Mutations in a minibinder against a Pseudomonas aeruginosa ead/Ea22-like protein

The surface covered by the binder was mostly helical, with a hydrophobic strip near the target's N-terminus, acidic residues around it, and an adjoining patch from later in the chain. The target was an ead/Ea22-like family protein from Pseudomonas aeruginosa, possibly a single domain of it, and the binder was a 65-residue minibinder. All structures and outcomes were computed, by predicting each complex and assessing its interface, and none was measured.

Target sequence: MDEPLFNELLESVKQADQIMTDHAELRRLAGLASCGNWYGEDSQVLVDKHAIAYCNHKVDAQFIGEANPNTILALLDEIDRLKAENETLREALFQISSASCSDARSVVIARTALTKGATK

Starting binder sequence: SLDELIRLTLRVSLVSPRRIRRVMRRIRRAGSYREMAEIAREVARTAPDPNNLYMLIRYLERMAQ

Predicted structure:
């Protein structure tokens, strides 16, 4: 009867939990990883002229140098920023849906929240 | 179990561990699915990432019918 809805929720929640766990581990490792300028050169990954890894393929070294700890942290920070913006919009929409009337104030609340997310 | 699902839903909605404990205590004392849904709705107002809480609310409300 409600088994499909329960399973859909469970799958969504499990996936969200795994993503949270993966992001937390990436952030932890990026905080502990070698400090400095990461780059790929030939088949090696270097940090400030010191080789830290050897790859079988030149492009793998290049990718690892681009996906360095600072880049990963910046991407995770951007994801956090986007989540916060989404939460602001959701709170505004929830206030509108909970209002006892659908007057001009309700519309203004929703539009104000949407405008804040759009930069203008 | 339902308790585990609700707890995990709160976690992925970024509700603090302390608040999760208080919410789960209320959920376990609830006498109906409708009461559980009302508690979840209250939490969803202030949860940082409430998408899965909305799904949980729909499930609980369906079970209350």
């Amino acid at each position: 009867m409600d088994e499909p809805l329960f399973n859909e929720l469970l799958e969504s929640v499990k996936q969200a939990d795994q993503i949270m766990t993966d992001h937390a581990e990436l952030r932890r490792l990026a905080g502990l990883a070698s400090c400095g300028n990461w780059y790929g050169e030939d088949s090696q990954v270097l940090v400030d002229k010191h080789a830290i890894a050897y790859c079988n393929h030149k492009v793998d070294a290049q990718f690892i140098g681009e996906a360095n700890p600072n880049t990963i942290l910046a991407l995770l920070d951007e994801i956090d920023r986007l989540k916060a913006e989404n939460e602001t919009l959701r709170e505004a929409l929830f206030q509108i849906s909970s209002a006892s009337c659908s007057d001009a104030r309700s519309v203004v609340i929703a539009r104000t929240a949407l405008t804040k997310g759009a930069t203008k | 179990s339902l308790d585990e699902l609700i707890r995990l839903t709160l976690r992925v909605s970024l509700v603090s561990p302390r608040r999760i404990r208080r919410v789960m205590r209320r959920i376990r004392r609830a006498g109906s699915y409708r009461e559980m849904a009302e508690i979840a709705r209250e939490v969803a107002r202030t949860a940082p990432d409430p998408n899965n809480l909305y799904m949980l609310i729909r499930y609980l409300e369906r079970m209350a019918q």

At the start, the binder's first helix lay along the target from Phe6 to Met20, while its fourth helix met target Asp2, Leu5, Leu9 and Ser12, among others. Binder Arg45, Pro48 and Pro50 reached target Phe94, Glu87 and Arg90, respectively. Each round mutated the best binder so far, called the template.

Round 1 put tyrosine in place of Pro48 and arginine in place of Tyr59, a pair predicted to be very harmful. Pro48, in a loop, had rested against target Glu87, and Tyr59, in the fourth helix, against target Leu5 and Phe6. The variant could not be placed reliably on the target. Either a less rigid loop or a charge facing hydrophobic residues may have been responsible.

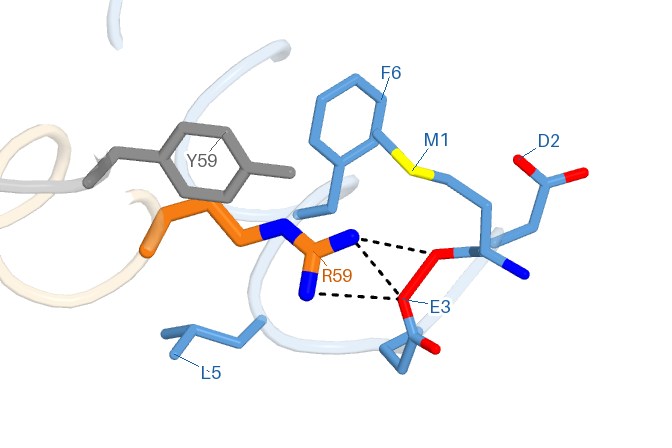
Arginine in place of Tyr59 near target Asp2, Leu5 and Phe6, with the old side chain gray, the new one orange and target residues blue. Here and below, any dashes link polar atoms that lie close in one sampled model; the discussion ignores those that don't recur across predictions.

In round 2, isoleucine in place of Arg58 was predicted to be helpful, and it entered the template. This fourth-helix arginine had only grazed target Leu5, whereas the isoleucine, in a shifted pose, lay against target Arg111, Leu114 and Thr115. A nonpolar side chain probably suited the leucine and the carbon-rich parts of its neighbours. Elsewhere, binder Glu4 gained contact with target Leu10 and a salt bridge to Lys14, while the first helix gave up some packing against target Val13 and Met20.

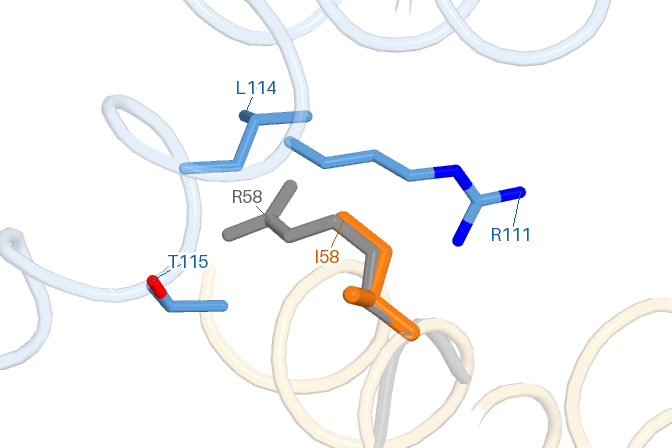
Isoleucine in place of Arg58 beside target Arg111, Leu114 and Thr115, with the old binder superimposed on the new pose.

Arginine in place of Ile57, in round 3, was predicted to be strongly harmful. Ile57, in the fourth helix, had made hydrophobic contact with target Phe94, and the variant had no dependable binding pose. A long, charged side chain may have been hard to accommodate where the compact isoleucine had met the ring.

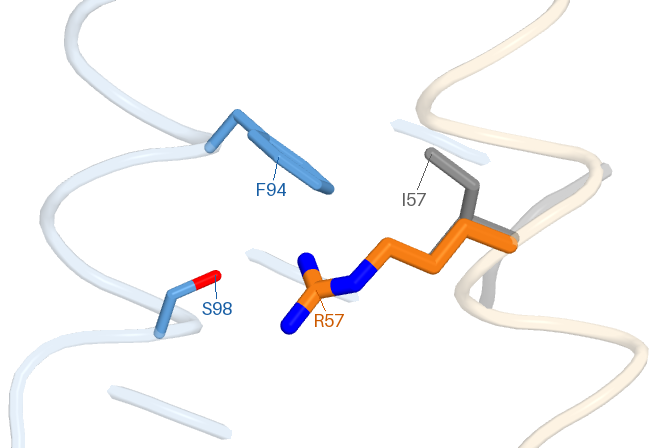
Arginine in place of Ile57 near target Phe94 and Ser98, with the variant superimposed on the earlier pose.

Round 4 introduced arginine in place of Met55, which was predicted to be helpful and was carried forward. The methionine, also in the fourth helix, had touched target Leu9, Thr115 and Ala118. Arginine kept the Leu9 contact and added a hydrogen bond to target Ser12, although binder Tyr59 lost contact with target Leu5. The site appeared to suit a side chain with both a nonpolar stem and a hydrogen-bonding tip.

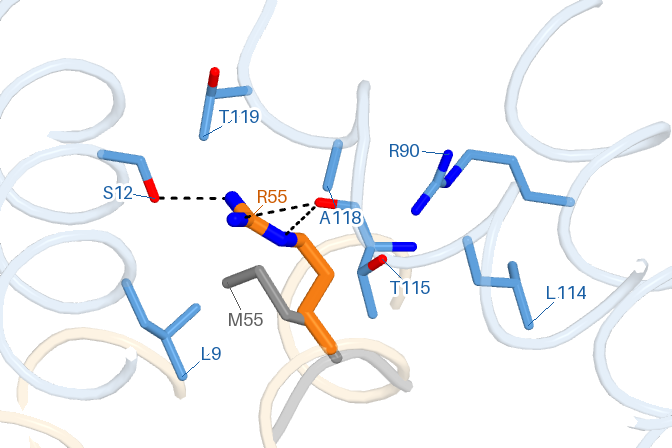
Arginine in place of Met55 among target Leu9, Ser12, Thr115 and Ala118.

Round 5 combined lysine in place of Arg41 with valine in place of Ile57, and the predicted effect was harmful. Both positions still touched target Phe94. In the third helix, however, lysine lacked the hydrogen bond from Arg41 to target Ser98, though it also avoided a close approach to the like charge of target Arg111. The lost bond or valine's smaller hydrophobic surface could have accounted for the decline.

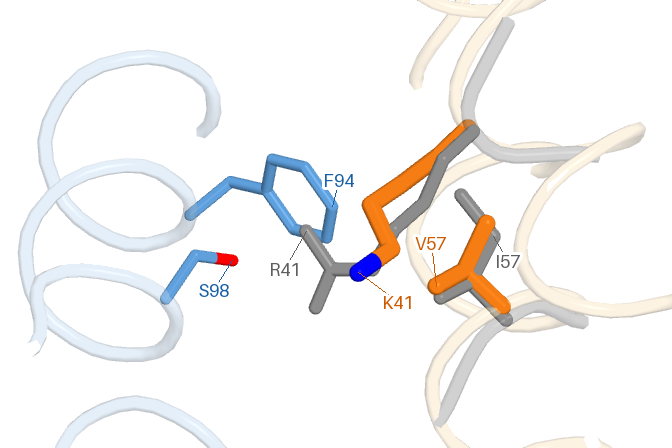
Lysine in place of Arg41 and valine in place of Ile57, with target Phe94 and Ser98.

Isoleucine in place of Thr9 and proline in place of Arg55 were together predicted to be harmful in round 6. In the first helix, Ile9 settled against target Val13, which threonine had scarcely reached. Pro55 retained contact with target Leu9 but could not hydrogen-bond to Ser12. Proline also tends to disrupt helices, making it the likelier cause, although neither mutation was tested alone.

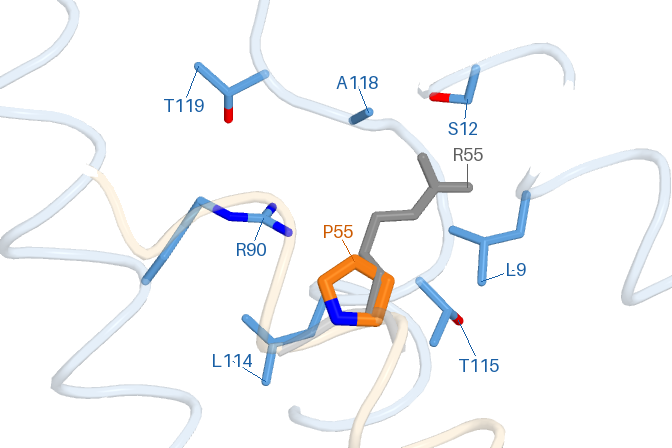
Proline in place of Arg55 near target Leu9, Ser12 and Ala118.

In round 7, glutamine in place of Arg41 came with arginine in place of Ile58, and the combination was predicted to be very harmful. Neither new residue held a stable contact, so position 41 lost target Phe94 and Ser98, and position 58 lost target Arg111, Leu114 and Thr115. The binder shifted, and its Tyr54 separated from target Arg90 and Glu91. New contacts near the target's N-terminus apparently did not make up for releasing this patch.

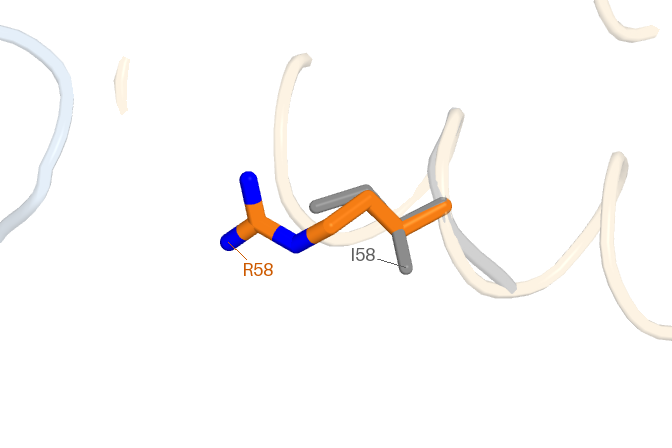
Arginine in place of Ile58, with the old binder superimposed on the new pose and no target residue near enough to show.

Round 8 tested lysine in place of Arg55, a mutation predicted to be harmful. Lysine kept the positive charge and lay against target Leu9, Ala118 and Thr119, but its hydrogen bond went to Thr119 instead of Ser12. This suggested that charge alone was insufficient, and that the reach and geometry of arginine's guanidinium group mattered.

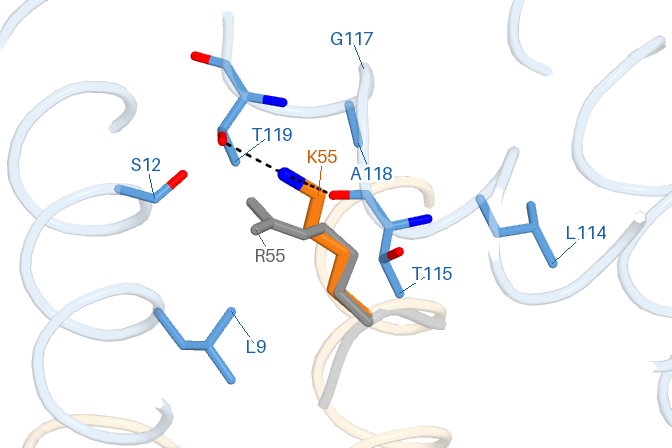
Lysine in place of Arg55 with target Leu9, Ser12, Ala118 and Thr119.

Glutamate in place of Arg55 and aspartate in place of Glu61, in round 9, were predicted to be severely harmful. Glu55 formed a salt bridge with target Arg90 but gave up target Leu9 and Ser12. Farther along the fourth helix, Asp61 lost the salt bridge that glutamate had made with target Arg111, plausibly because aspartate is shorter. Binder Arg41 also left target Phe94 and Ser98, and the damage could not be assigned to either mutation alone.

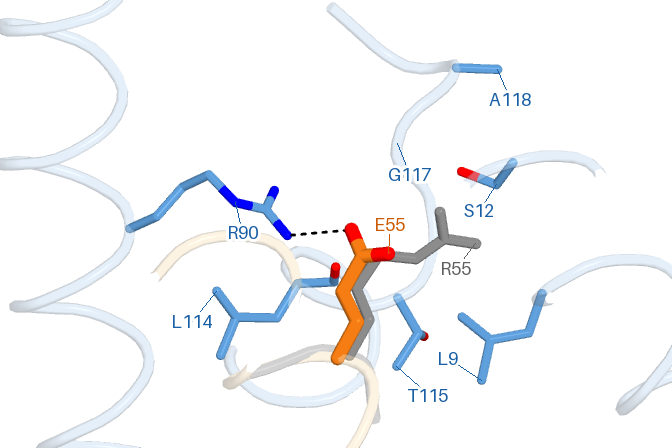
Glutamate in place of Arg55 with target Leu9, Ser12 and Arg90.

Round 10 put phenylalanine in place of both Ser1 and Asn52, with a harmful predicted result. The original residues had only brushed the target in this template. Phe1, at the binder's N-terminus, now met target Phe6, and Phe52, in the fourth helix, covered target Ser12, Val13 and Ala16. Binder Arg55, however, lost its hydrogen bond to Ser12, so the added bulk may have displaced an interaction worth more than the new packing.

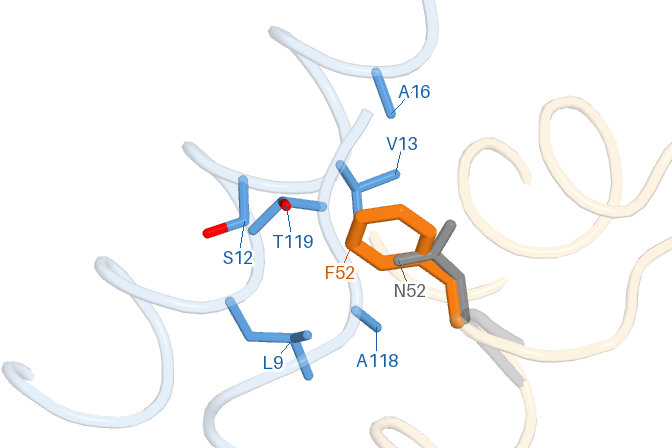
Phenylalanine in place of Asn52 beside target Ser12, Val13 and Ala16.

In round 11, glutamine in place of Asp49 and serine in place of Asn51 were predicted to be helpful, and both joined the template. Asp49, in the loop before the fourth helix, had held a negative charge near target Glu87, whereas neutral glutamine rested against that residue. Asn51 had leaned on target Glu87 and Arg90, while serine made hydrogen bonds to Glu87, including through the backbone. Relief of repulsion and the new bonds could each have contributed.

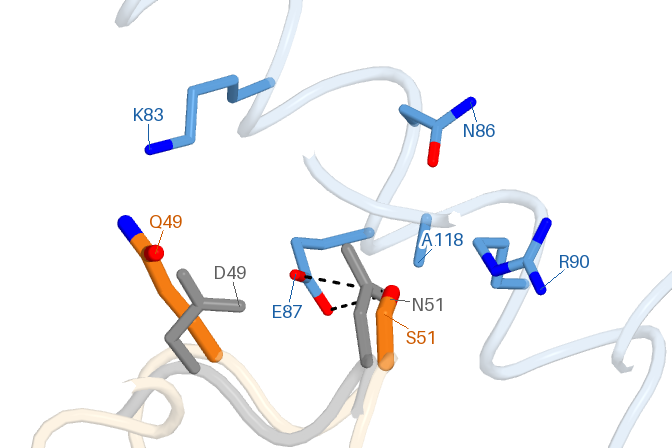
Serine in place of Asn51 and glutamine in place of Asp49, near target Lys83, Asn86, Glu87 and Arg90.

Leucine in place of Tyr59 was predicted to be harmful in round 12. The tyrosine had spanned target Leu5, Phe6 and Leu9, but leucine no longer reached Leu9. The broad aromatic ring probably covered this hydrophobic strip better, even though the variant gained contacts elsewhere with target Phe6 and Val13.

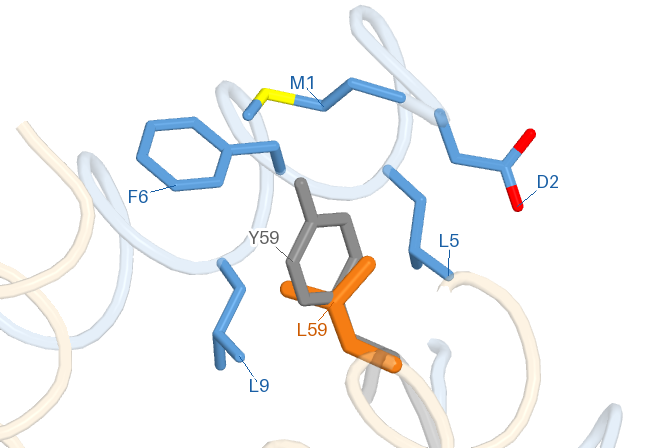
Leucine in place of Tyr59 with target Leu5, Phe6 and Leu9.

Round 13 restored asparagine in place of Ser51 and arginine in place of Ile58, which was predicted to be highly harmful. Ser51 had hydrogen-bonded to target Glu87, and Ile58 had lain against target Arg111 and Leu114. The variant's position on the target was too uncertain for its contacts to explain the result.

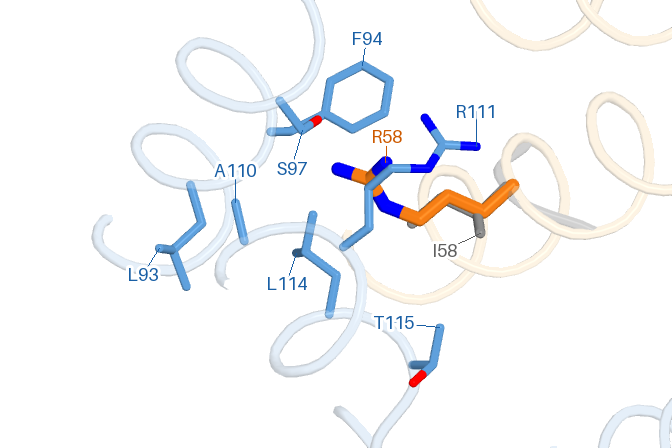
Arginine in place of Ile58 near target Phe94, Arg111 and Leu114, with the variant superimposed on the earlier pose.

In round 14, arginine in place of Ile58 was tested alone and was predicted to be very harmful. Packing against target Arg111 and Leu114 gave way to glancing contact with target Phe94 and Ser97, and binder Tyr54 lost target Arg90 and Leu114. This mutation was thus sufficient for a large decline, probably because it removed hydrophobic packing and directed a positive charge toward a site already holding Arg111.

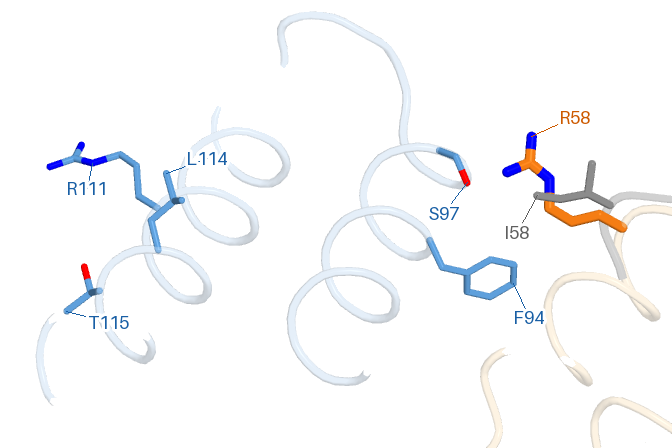
Arginine in place of Ile58 with target Phe94, Ser97, Arg111 and Leu114.

Phenylalanine in place of Ile58, in round 15, was predicted to be harmless but brought no clear gain, so the template kept isoleucine. The ring preserved the contacts with target Arg111 and Leu114 and also reached target Phe94. Nonpolar character appeared to matter more here than exact shape or extra size.

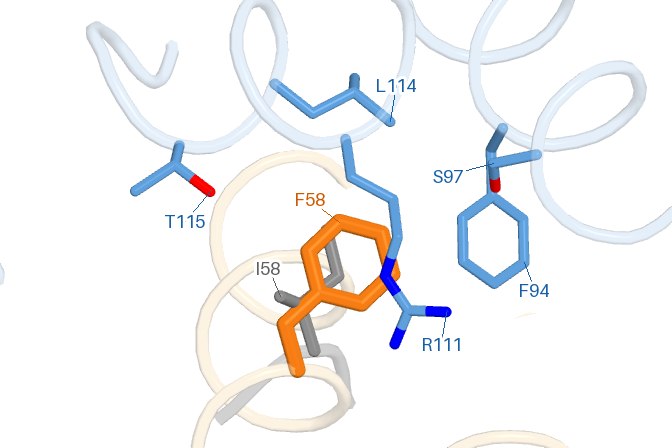
Phenylalanine in place of Ile58 with target Phe94, Arg111 and Leu114.

Round 16 introduced asparagine in place of Arg11 and was predicted to be harmful. From the first helix, arginine had lain along target Asp17 and Met20 and formed a salt bridge with Asp17. Asparagine offered only a hydrogen bond to Asp17, and binder Gln49 also lost contact with target Glu87. A short, neutral amide seemed unable to replace arginine's charge and reach.

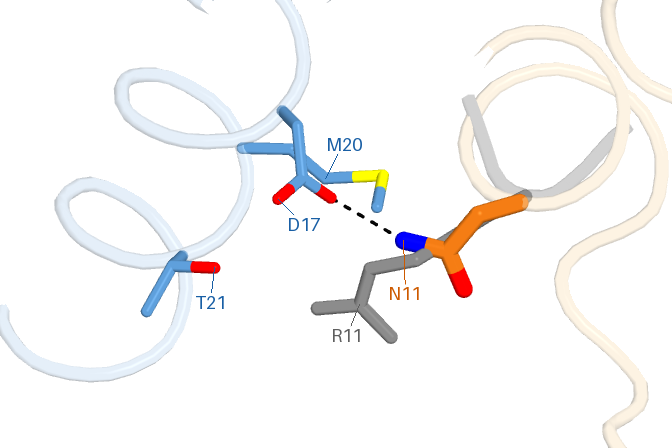
Asparagine in place of Arg11 near target Asp17, Met20 and Thr21.

The best design was the template from round 11, carrying glutamine in place of Asp49, serine in place of Asn51, arginine in place of Met55 and isoleucine in place of Arg58. It was predicted to be far better than the starting binder, and its interface was modelled with confidence.

Final binder sequence: SLDELIRLTLRVSLVSPRRIRRVMRRIRRAGSYREMAEIAREVARTAPQPSNLYRLIIYLERMAQ

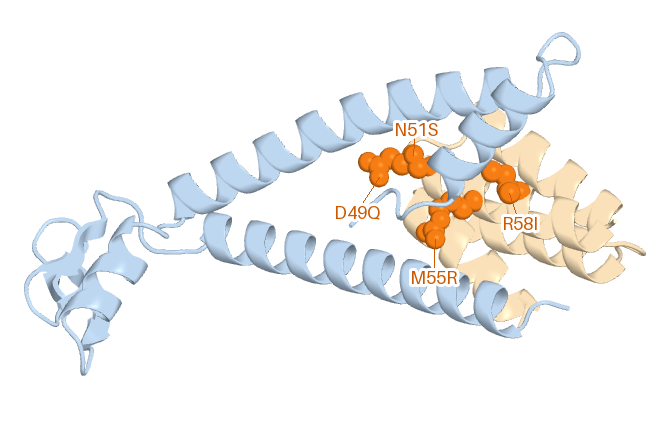
The whole final complex, with the target pale blue, the binder pale orange and side chains that differ from the start as orange spheres.

Overall, the predictions favored a binder whose fourth helix engaged both parts of the target surface. They favored isoleucine or phenylalanine at binder position 58 against target Arg111 and Leu114, arginine at 55 reaching target Leu9 and Ser12, and tyrosine at 59 across target Leu5, Phe6 and Leu9. Isoleucine at 57 suited target Phe94, and arginine at 11 suited target Asp17. Paired mutations gave less direct support to neutral polar residues at 49 and 51 beside target Glu87, arginine at 41 for target Ser98, and glutamate at 61 for target Arg111. Binder Glu4, Leu5, Val12, Tyr54, Arg62 and Met63 also formed part of the interface but were never varied.

The predictions weighed most clearly against arginine at binder position 57 or 58. They also disfavored the shorter side chains tried at 11, 55 and 59 and, more tentatively, a negative charge beside target Glu87 or added bulk that cost the hydrogen bond to target Ser12.